# Fitting a minibinder to a bacterial acylphosphatase

We begin with a 94-residue minibinder set against a bacterial acylphosphatase.

The target: MRTYQADVDGRVQGVCFRAWTREVARMLGVRGYVRNRADGRVRVVAQGDEQALERLARELRRGAPLARVSEVREEYIESEEVFKNFEVRY

The starting binder: EEEEEEEEEEEEEEKIFRLKVNLRMLRNIVEEMEGGDYKSEFDDEEIEHLVIAFLLLKKRFGRTFMGDEAKEIMKKLVKYNPSLKDIYDEFFNQ

The binder's first helix lay across the target's helices, with F17, K20, V21 and M25 covering a largely nonpolar surface around target W20, V24 and M27, and salt bridges on either side. A binder loop and second helix reached the target loops carrying C16, P65 and L66.

All structures and binding effects here were computed, and none was tested experimentally.

## 1. E41Q

Binder E41, in the loop, formed a salt bridge with target R22. The E41Q variant was predicted to keep its affinity. Glutamine only grazed target A19 and R22, suggesting that this bridge contributed little. We kept the starting design.

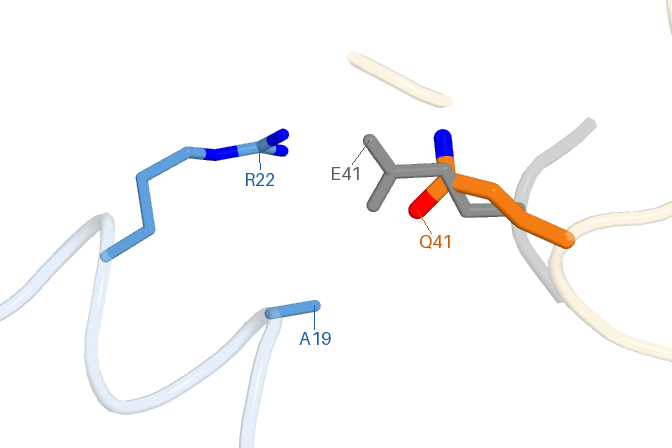
E41Q near target A19 and R22, with the old side chain gray, the new one orange and target residues blue. Here and below, any dashes link polar atoms that lie close in one sampled model; some don't hold up in repeat predictions, and the text doesn't count them.

## 2. E46N

Binder E46, on the second helix, rested against target C16. For E46N, the computed call was better. Asparagine kept that contact, reached target L66 and hydrogen-bonded to the backbone of target G14. That fit probably outweighed the salt bridges lost to target R22 and R62. This became the best design so far.

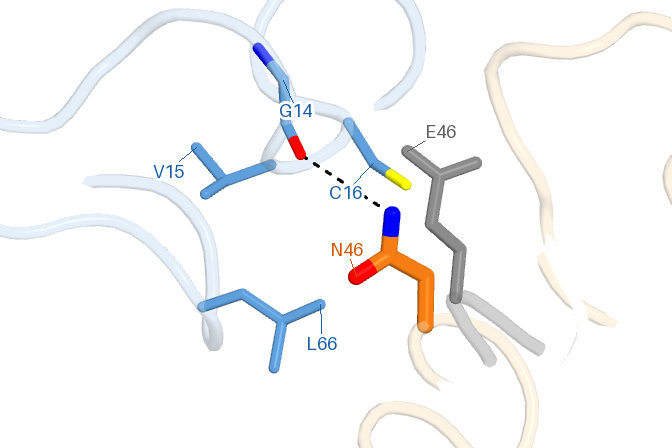
E46N with target G14, C16 and L66.

## 3. E41D

Binder E41 now paired with target R18. With the swap to aspartate, predicted affinity held. The shorter acid made the same salt bridge, so the pairing apparently tolerated either length. E41 stayed.

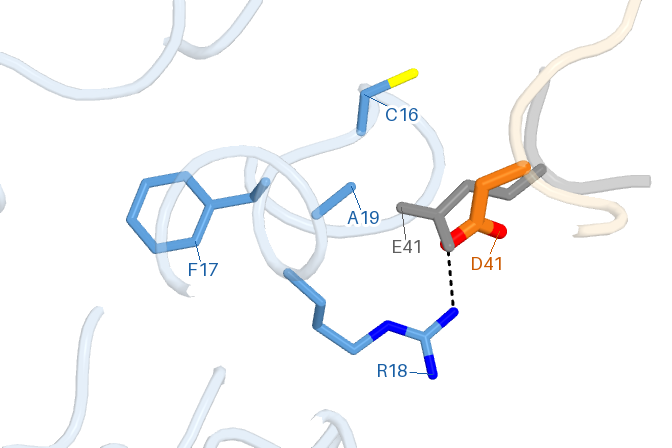
E41D with target R18 and A19.

## 4. R18W

The binder's own R18, on the first helix, lay against target R62 despite their like charges. When R18W was introduced, modelled binding weakened. Tryptophan packed against target W20, R62 and P65, while binder R24 lost its packing on target E23. The added bulk may have shifted the helix, and we kept arginine.

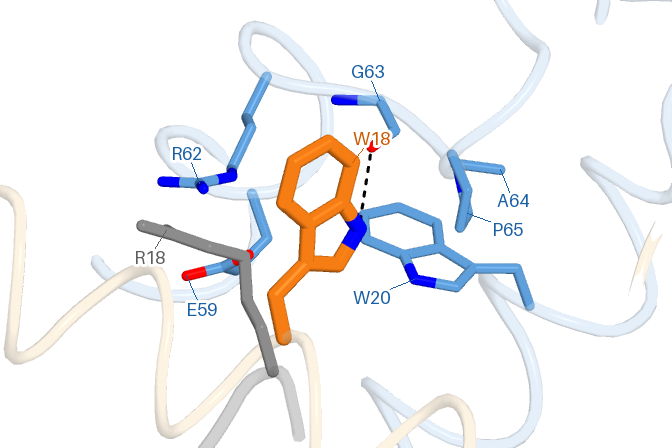
R18W with target W20, R62 and P65.

## 5. V21M

Binder V21 sat among target W20, V24 and M27. V21M weakened predicted binding drastically and was dropped. No reliable bound arrangement emerged, leaving no new contacts to inspect. Plausibly, the space suited compact valine and could not take a longer chain.

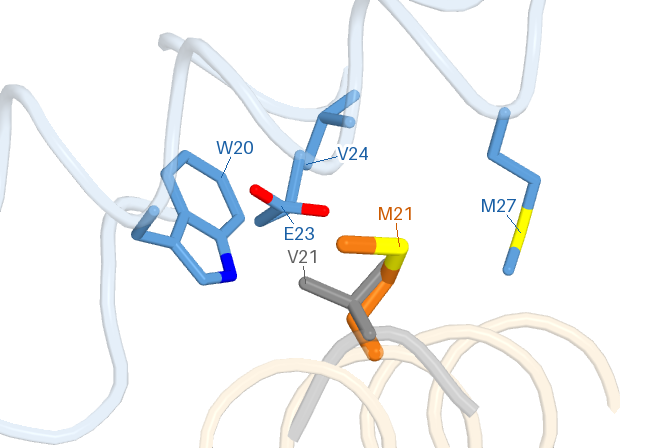
V21M with target W20, V24 and M27.

## 6. F17M

Binder F17 spanned target V24, M27, L28, R55 and E59. The predicted effect of F17M was strongly unfavorable, and the binder could not be placed with confidence. A flexible methionine probably could not replace the broad, rigid ring, so phenylalanine stayed.

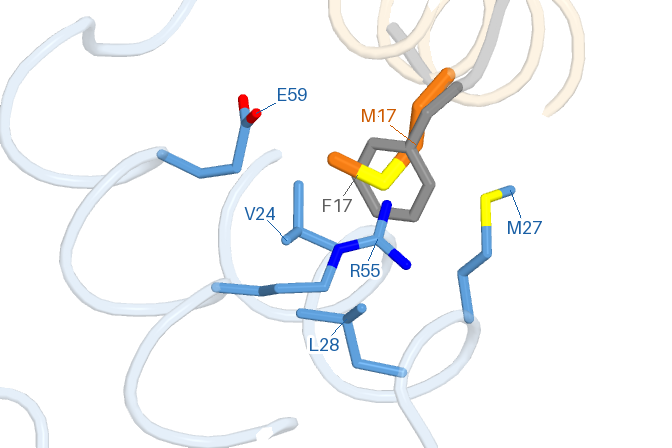
F17M with target V24, M27, L28, R55 and E59.

## 7. N28V+E31K

Further along the first helix, binder N28 hydrogen-bonded to target E23, while binder E31 had no lasting target contact. The N28V+E31K variant gained predicted affinity and became the best design so far. Yet valine only brushed target R22 and E23, lysine found no steady partner, and binder V21 lost contact with target W20. The contacts did not explain the gain, and neither swap can be credited alone.

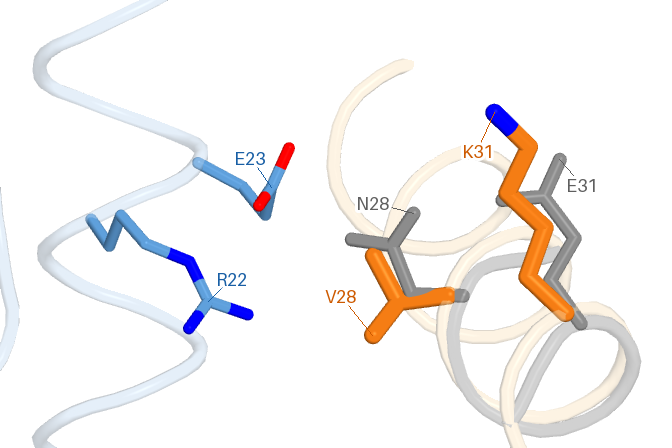
N28V+E31K with target R22 and E23.

## 8. E14P+F17M

Binder E14 now skimmed target R55 and R58, while F17 filled its broad site one turn away. For E14P+F17M, the computed verdict was far worse. Proline made no steady contact, and methionine kept target V24, M27 and L28 but lost R55 and E59. Proline may have disturbed the helix, although F17M had been very costly by itself. We discarded the pair.

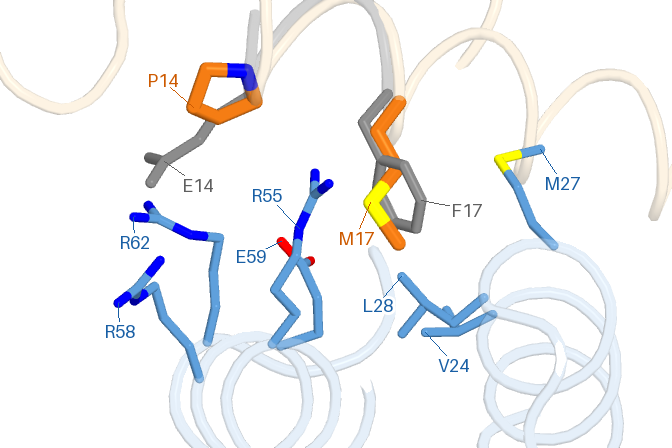
E14P+F17M with target V24, M27, L28, R55 and R58.

## 9. M25F+N46V

Binder M25 packed against target A19, W20 and E23, and binder N46 held the backbone of target G14. As a result of M25F+N46V, predicted affinity fell steeply, with no trustworthy complex. Phenylalanine might have crowded the target helix, and valine's side chain cannot hydrogen-bond. Either could have been responsible, and neither was kept.

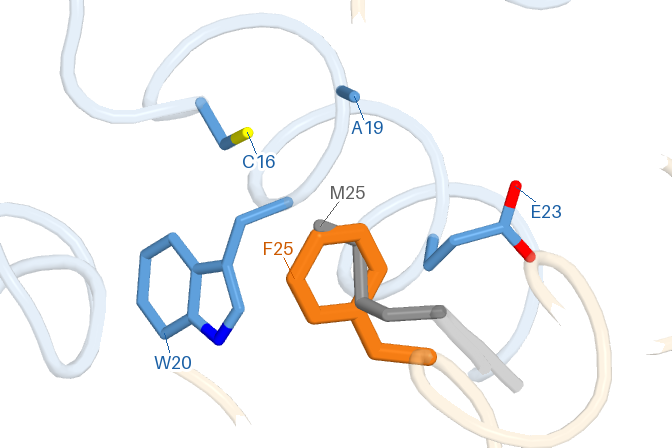
M25F with target A19, W20 and E23.

## 10. F17M+K20M

Binder F17 and K20 both touched target M27, with F17 also covering the surrounding surface. When both became methionine, modelled binding was greatly weakened. Binder M20 kept the M27 contact, but M17 lost target V24 and R55. Losing the ring again seemed the likelier cause, though K20M was not isolated. We set both aside.

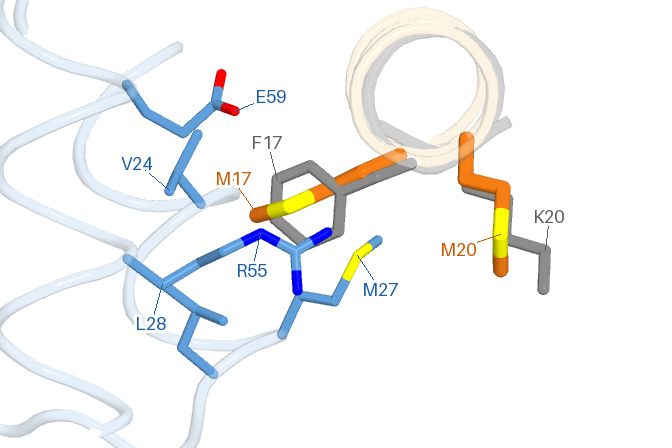
F17M+K20M with target V24, M27, L28, R55 and E59.

## 11. A53K

Binder A53, on the second helix, made only glancing contact with target P65. A53K had essentially no effect on predicted binding. Lysine packed against target P65 and L66, perhaps gaining no more than it cost to restrain a flexible chain. Alanine remained.

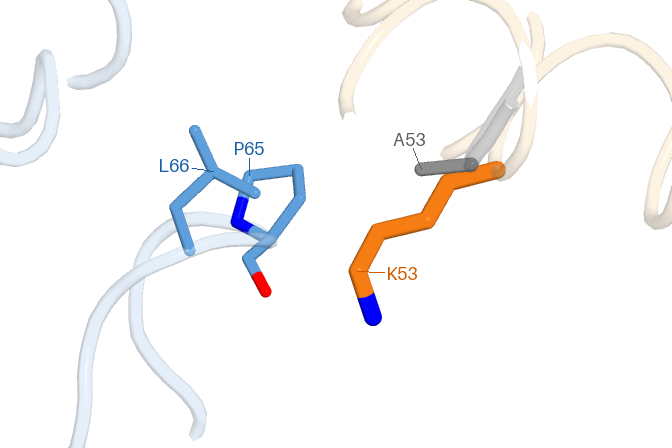
A53K with target P65 and L66.

## 12. F42L

In the binder loop, F42 covered target C16 and A19. The modelled effect of F42L was unfavorable. Leucine reached only C16, while binder N46 lost target C16 and binder L50 lost target L66. The ring seemed to help seat the neighboring helix, and we retained it.

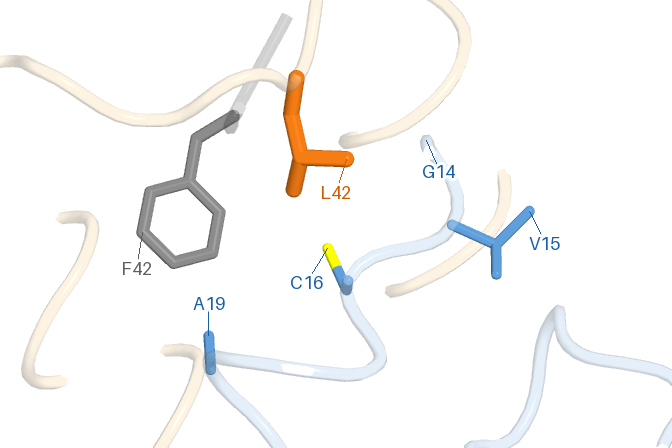
F42L with target C16 and A19.

## 13. E41V+F42I

Binder E41 bridged to target R18, next to F42 on target C16 and A19. The E41V+F42I variant lost predicted affinity and was set aside. Valine had no steady partner, isoleucine missed A19, and binder N46 again slipped off C16. The packing losses resembled those of F42L, but the missing salt bridge could also have mattered.

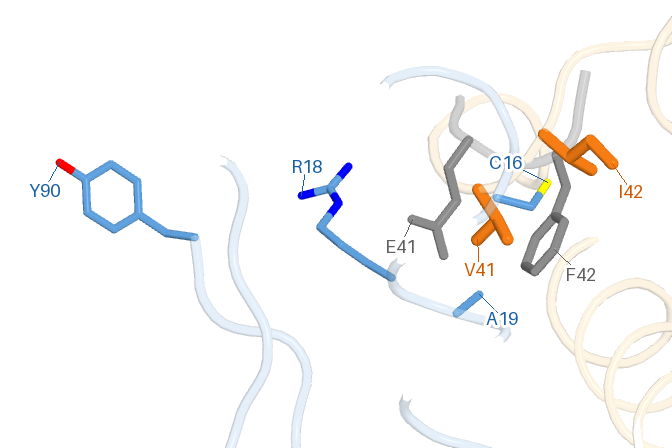
E41V+F42I with target C16, R18 and A19.

## 14. V21M+R24D

Binder V21 touched target V24 and M27, while binder R24 lay on M27 and formed a salt bridge with target E23. For V21M+R24D, the prediction was far worse, with no dependable placement of the binder. Aspartate would face a like charge at E23, but V21M alone could have accounted for the result. Neither swap went forward.

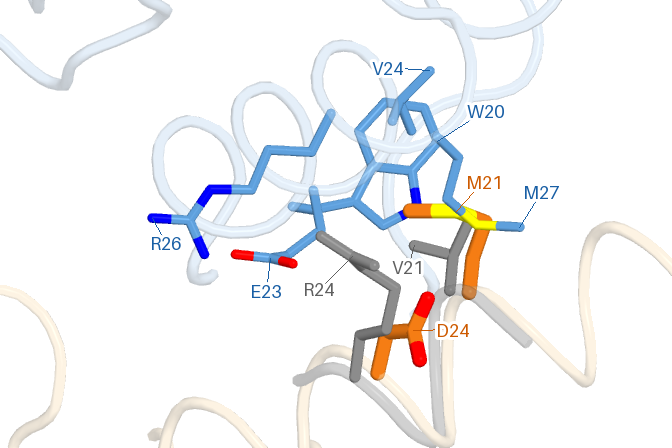
V21M+R24D with target E23, V24 and M27.

## 15. E41A

Binder E41 still held its salt bridge to target R18. With alanine there, predicted affinity decreased, so glutamate stayed. Alanine made no lasting contact. Since aspartate and, in the starting design, glutamine were tolerated, this position seemed to need a polar group within reach of the target, though not necessarily a charge.

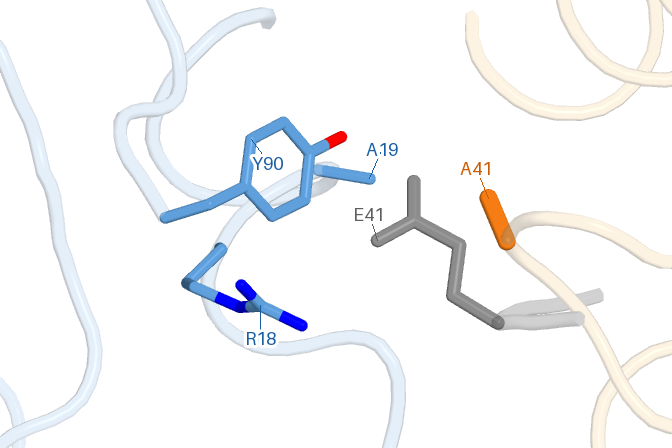
E41A with target R18, A19 and Y90.

## 16. H49R

Binder H49, on the second helix, leaned on target L66. When H49R was introduced, modelled binding improved, giving a new best design so far. Arginine kept the L66 contact but approached target R11, a like charge. Its long stem may have suited the leucine, but the contacts offered no clear explanation.

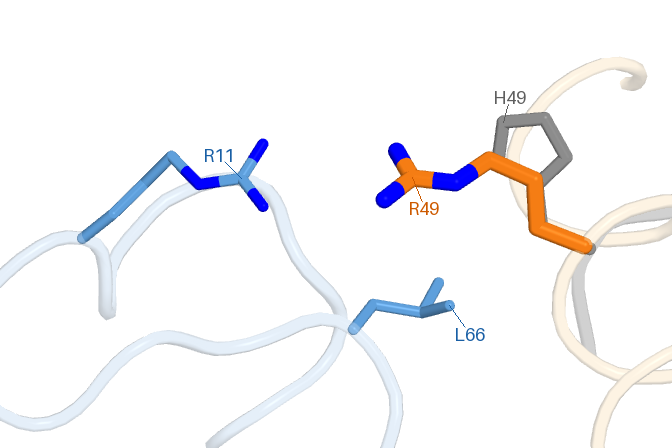
H49R with target R11 and L66.

## 17. N22M

Binder N22, on the first helix, scarcely reached target P65. N22M improved predicted binding and was carried forward. Methionine packed against the proline, and binder R18 gained a salt bridge to target E59 and a hydrogen bond to the backbone of target G63. Binder L50 lost target P65 and L66, but a nonpolar partner for the proline and a better-placed arginine probably more than compensated.

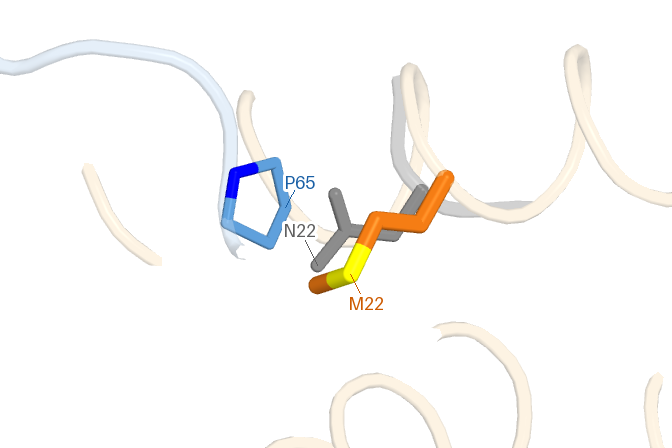
N22M with target P65.

## 18. R24Y+N46S

Binder R24 paired with target E23 and touched M27, while binder N46 engaged target G14, C16 and L66. The computed effect of R24Y+N46S was severely unfavorable. Tyrosine kept only packing against E23, and serine lost the backbone hydrogen bond and most of the packing. Binder E13 also lost its bridge to target R55. Either swap, or both, could have loosened the fit, and we kept neither.

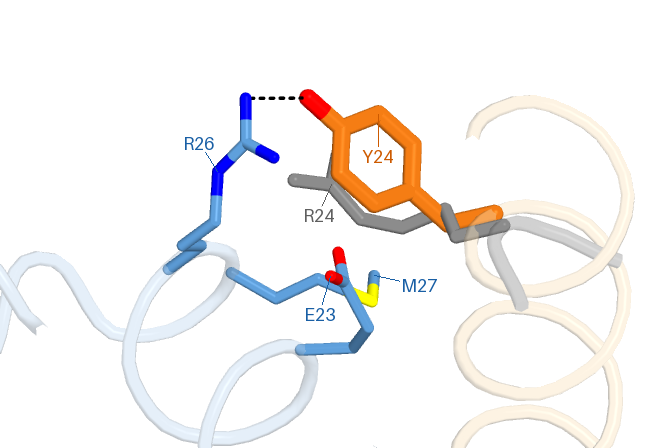
R24Y with target E23 and M27.

## 19. A53K

Binder A53 still only grazed target P65, which now had binder M22 against it. The A53K variant was predicted to keep its affinity. Lysine again reached target P65 and L66, and binder R18 picked up target W20. The extra contact apparently brought no net benefit, so alanine stayed.

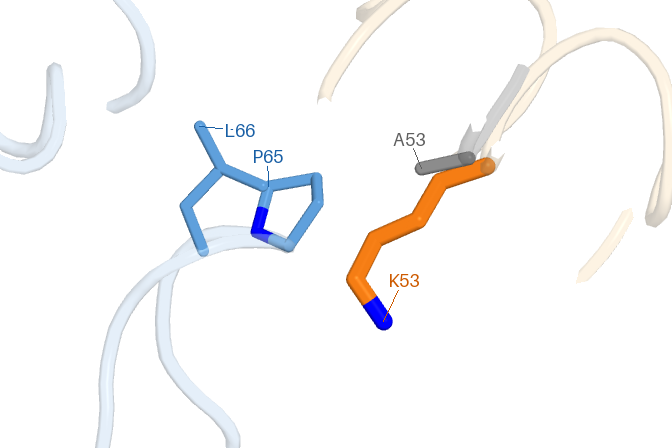
A53K with target P65 and L66.

## What this target wants from a binder

The best design overall came from variant 17. It carried N22M+N28V+E31K+E46N+H49R and was predicted to bind far better than the start, with a confidently modelled interface.

Its sequence: EEEEEEEEEEEEEEKIFRLKVMLRMLRVIVKEMEGGDYKSEFDDENIERLVIAFLLLKKRFGRTFMGDEAKEIMKKLVKYNPSLKDIYDEFFNQ

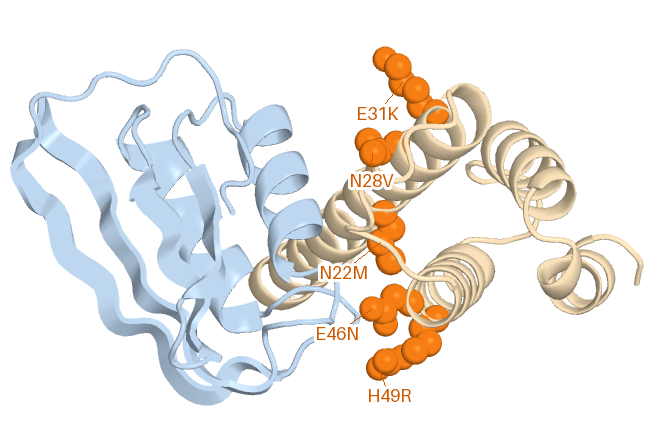
The final complex, with the target pale blue, the binder pale orange and side chains that differ from the start as orange spheres.

On the binder's first helix, the predictions favored a closely fitted nonpolar core: an aromatic ring at 17 and compact valine at 21 against target V24 and M27, and methionine at 22 against target P65. Binder M25 covered target A19 and W20, though it was never changed alone. Around that core, binder R18 and R24 paired with target E59 and E23, and binder E13 and E14 with target R55 and R62.

In the binder's loop and second helix, they favored a polar residue at 41, phenylalanine at 42 over target C16 and A19, asparagine at 46 for the backbone of target G14, and arginine at 49 against target L66. Binder V28 and K31 were supported only as a pair.

The predictions argued most strongly against methionine at binder positions 17 or 21, and also against tryptophan at 18, alanine at 41 and losing the ring at 42. Extra contact alone, as with lysine at 53, brought no predicted gain.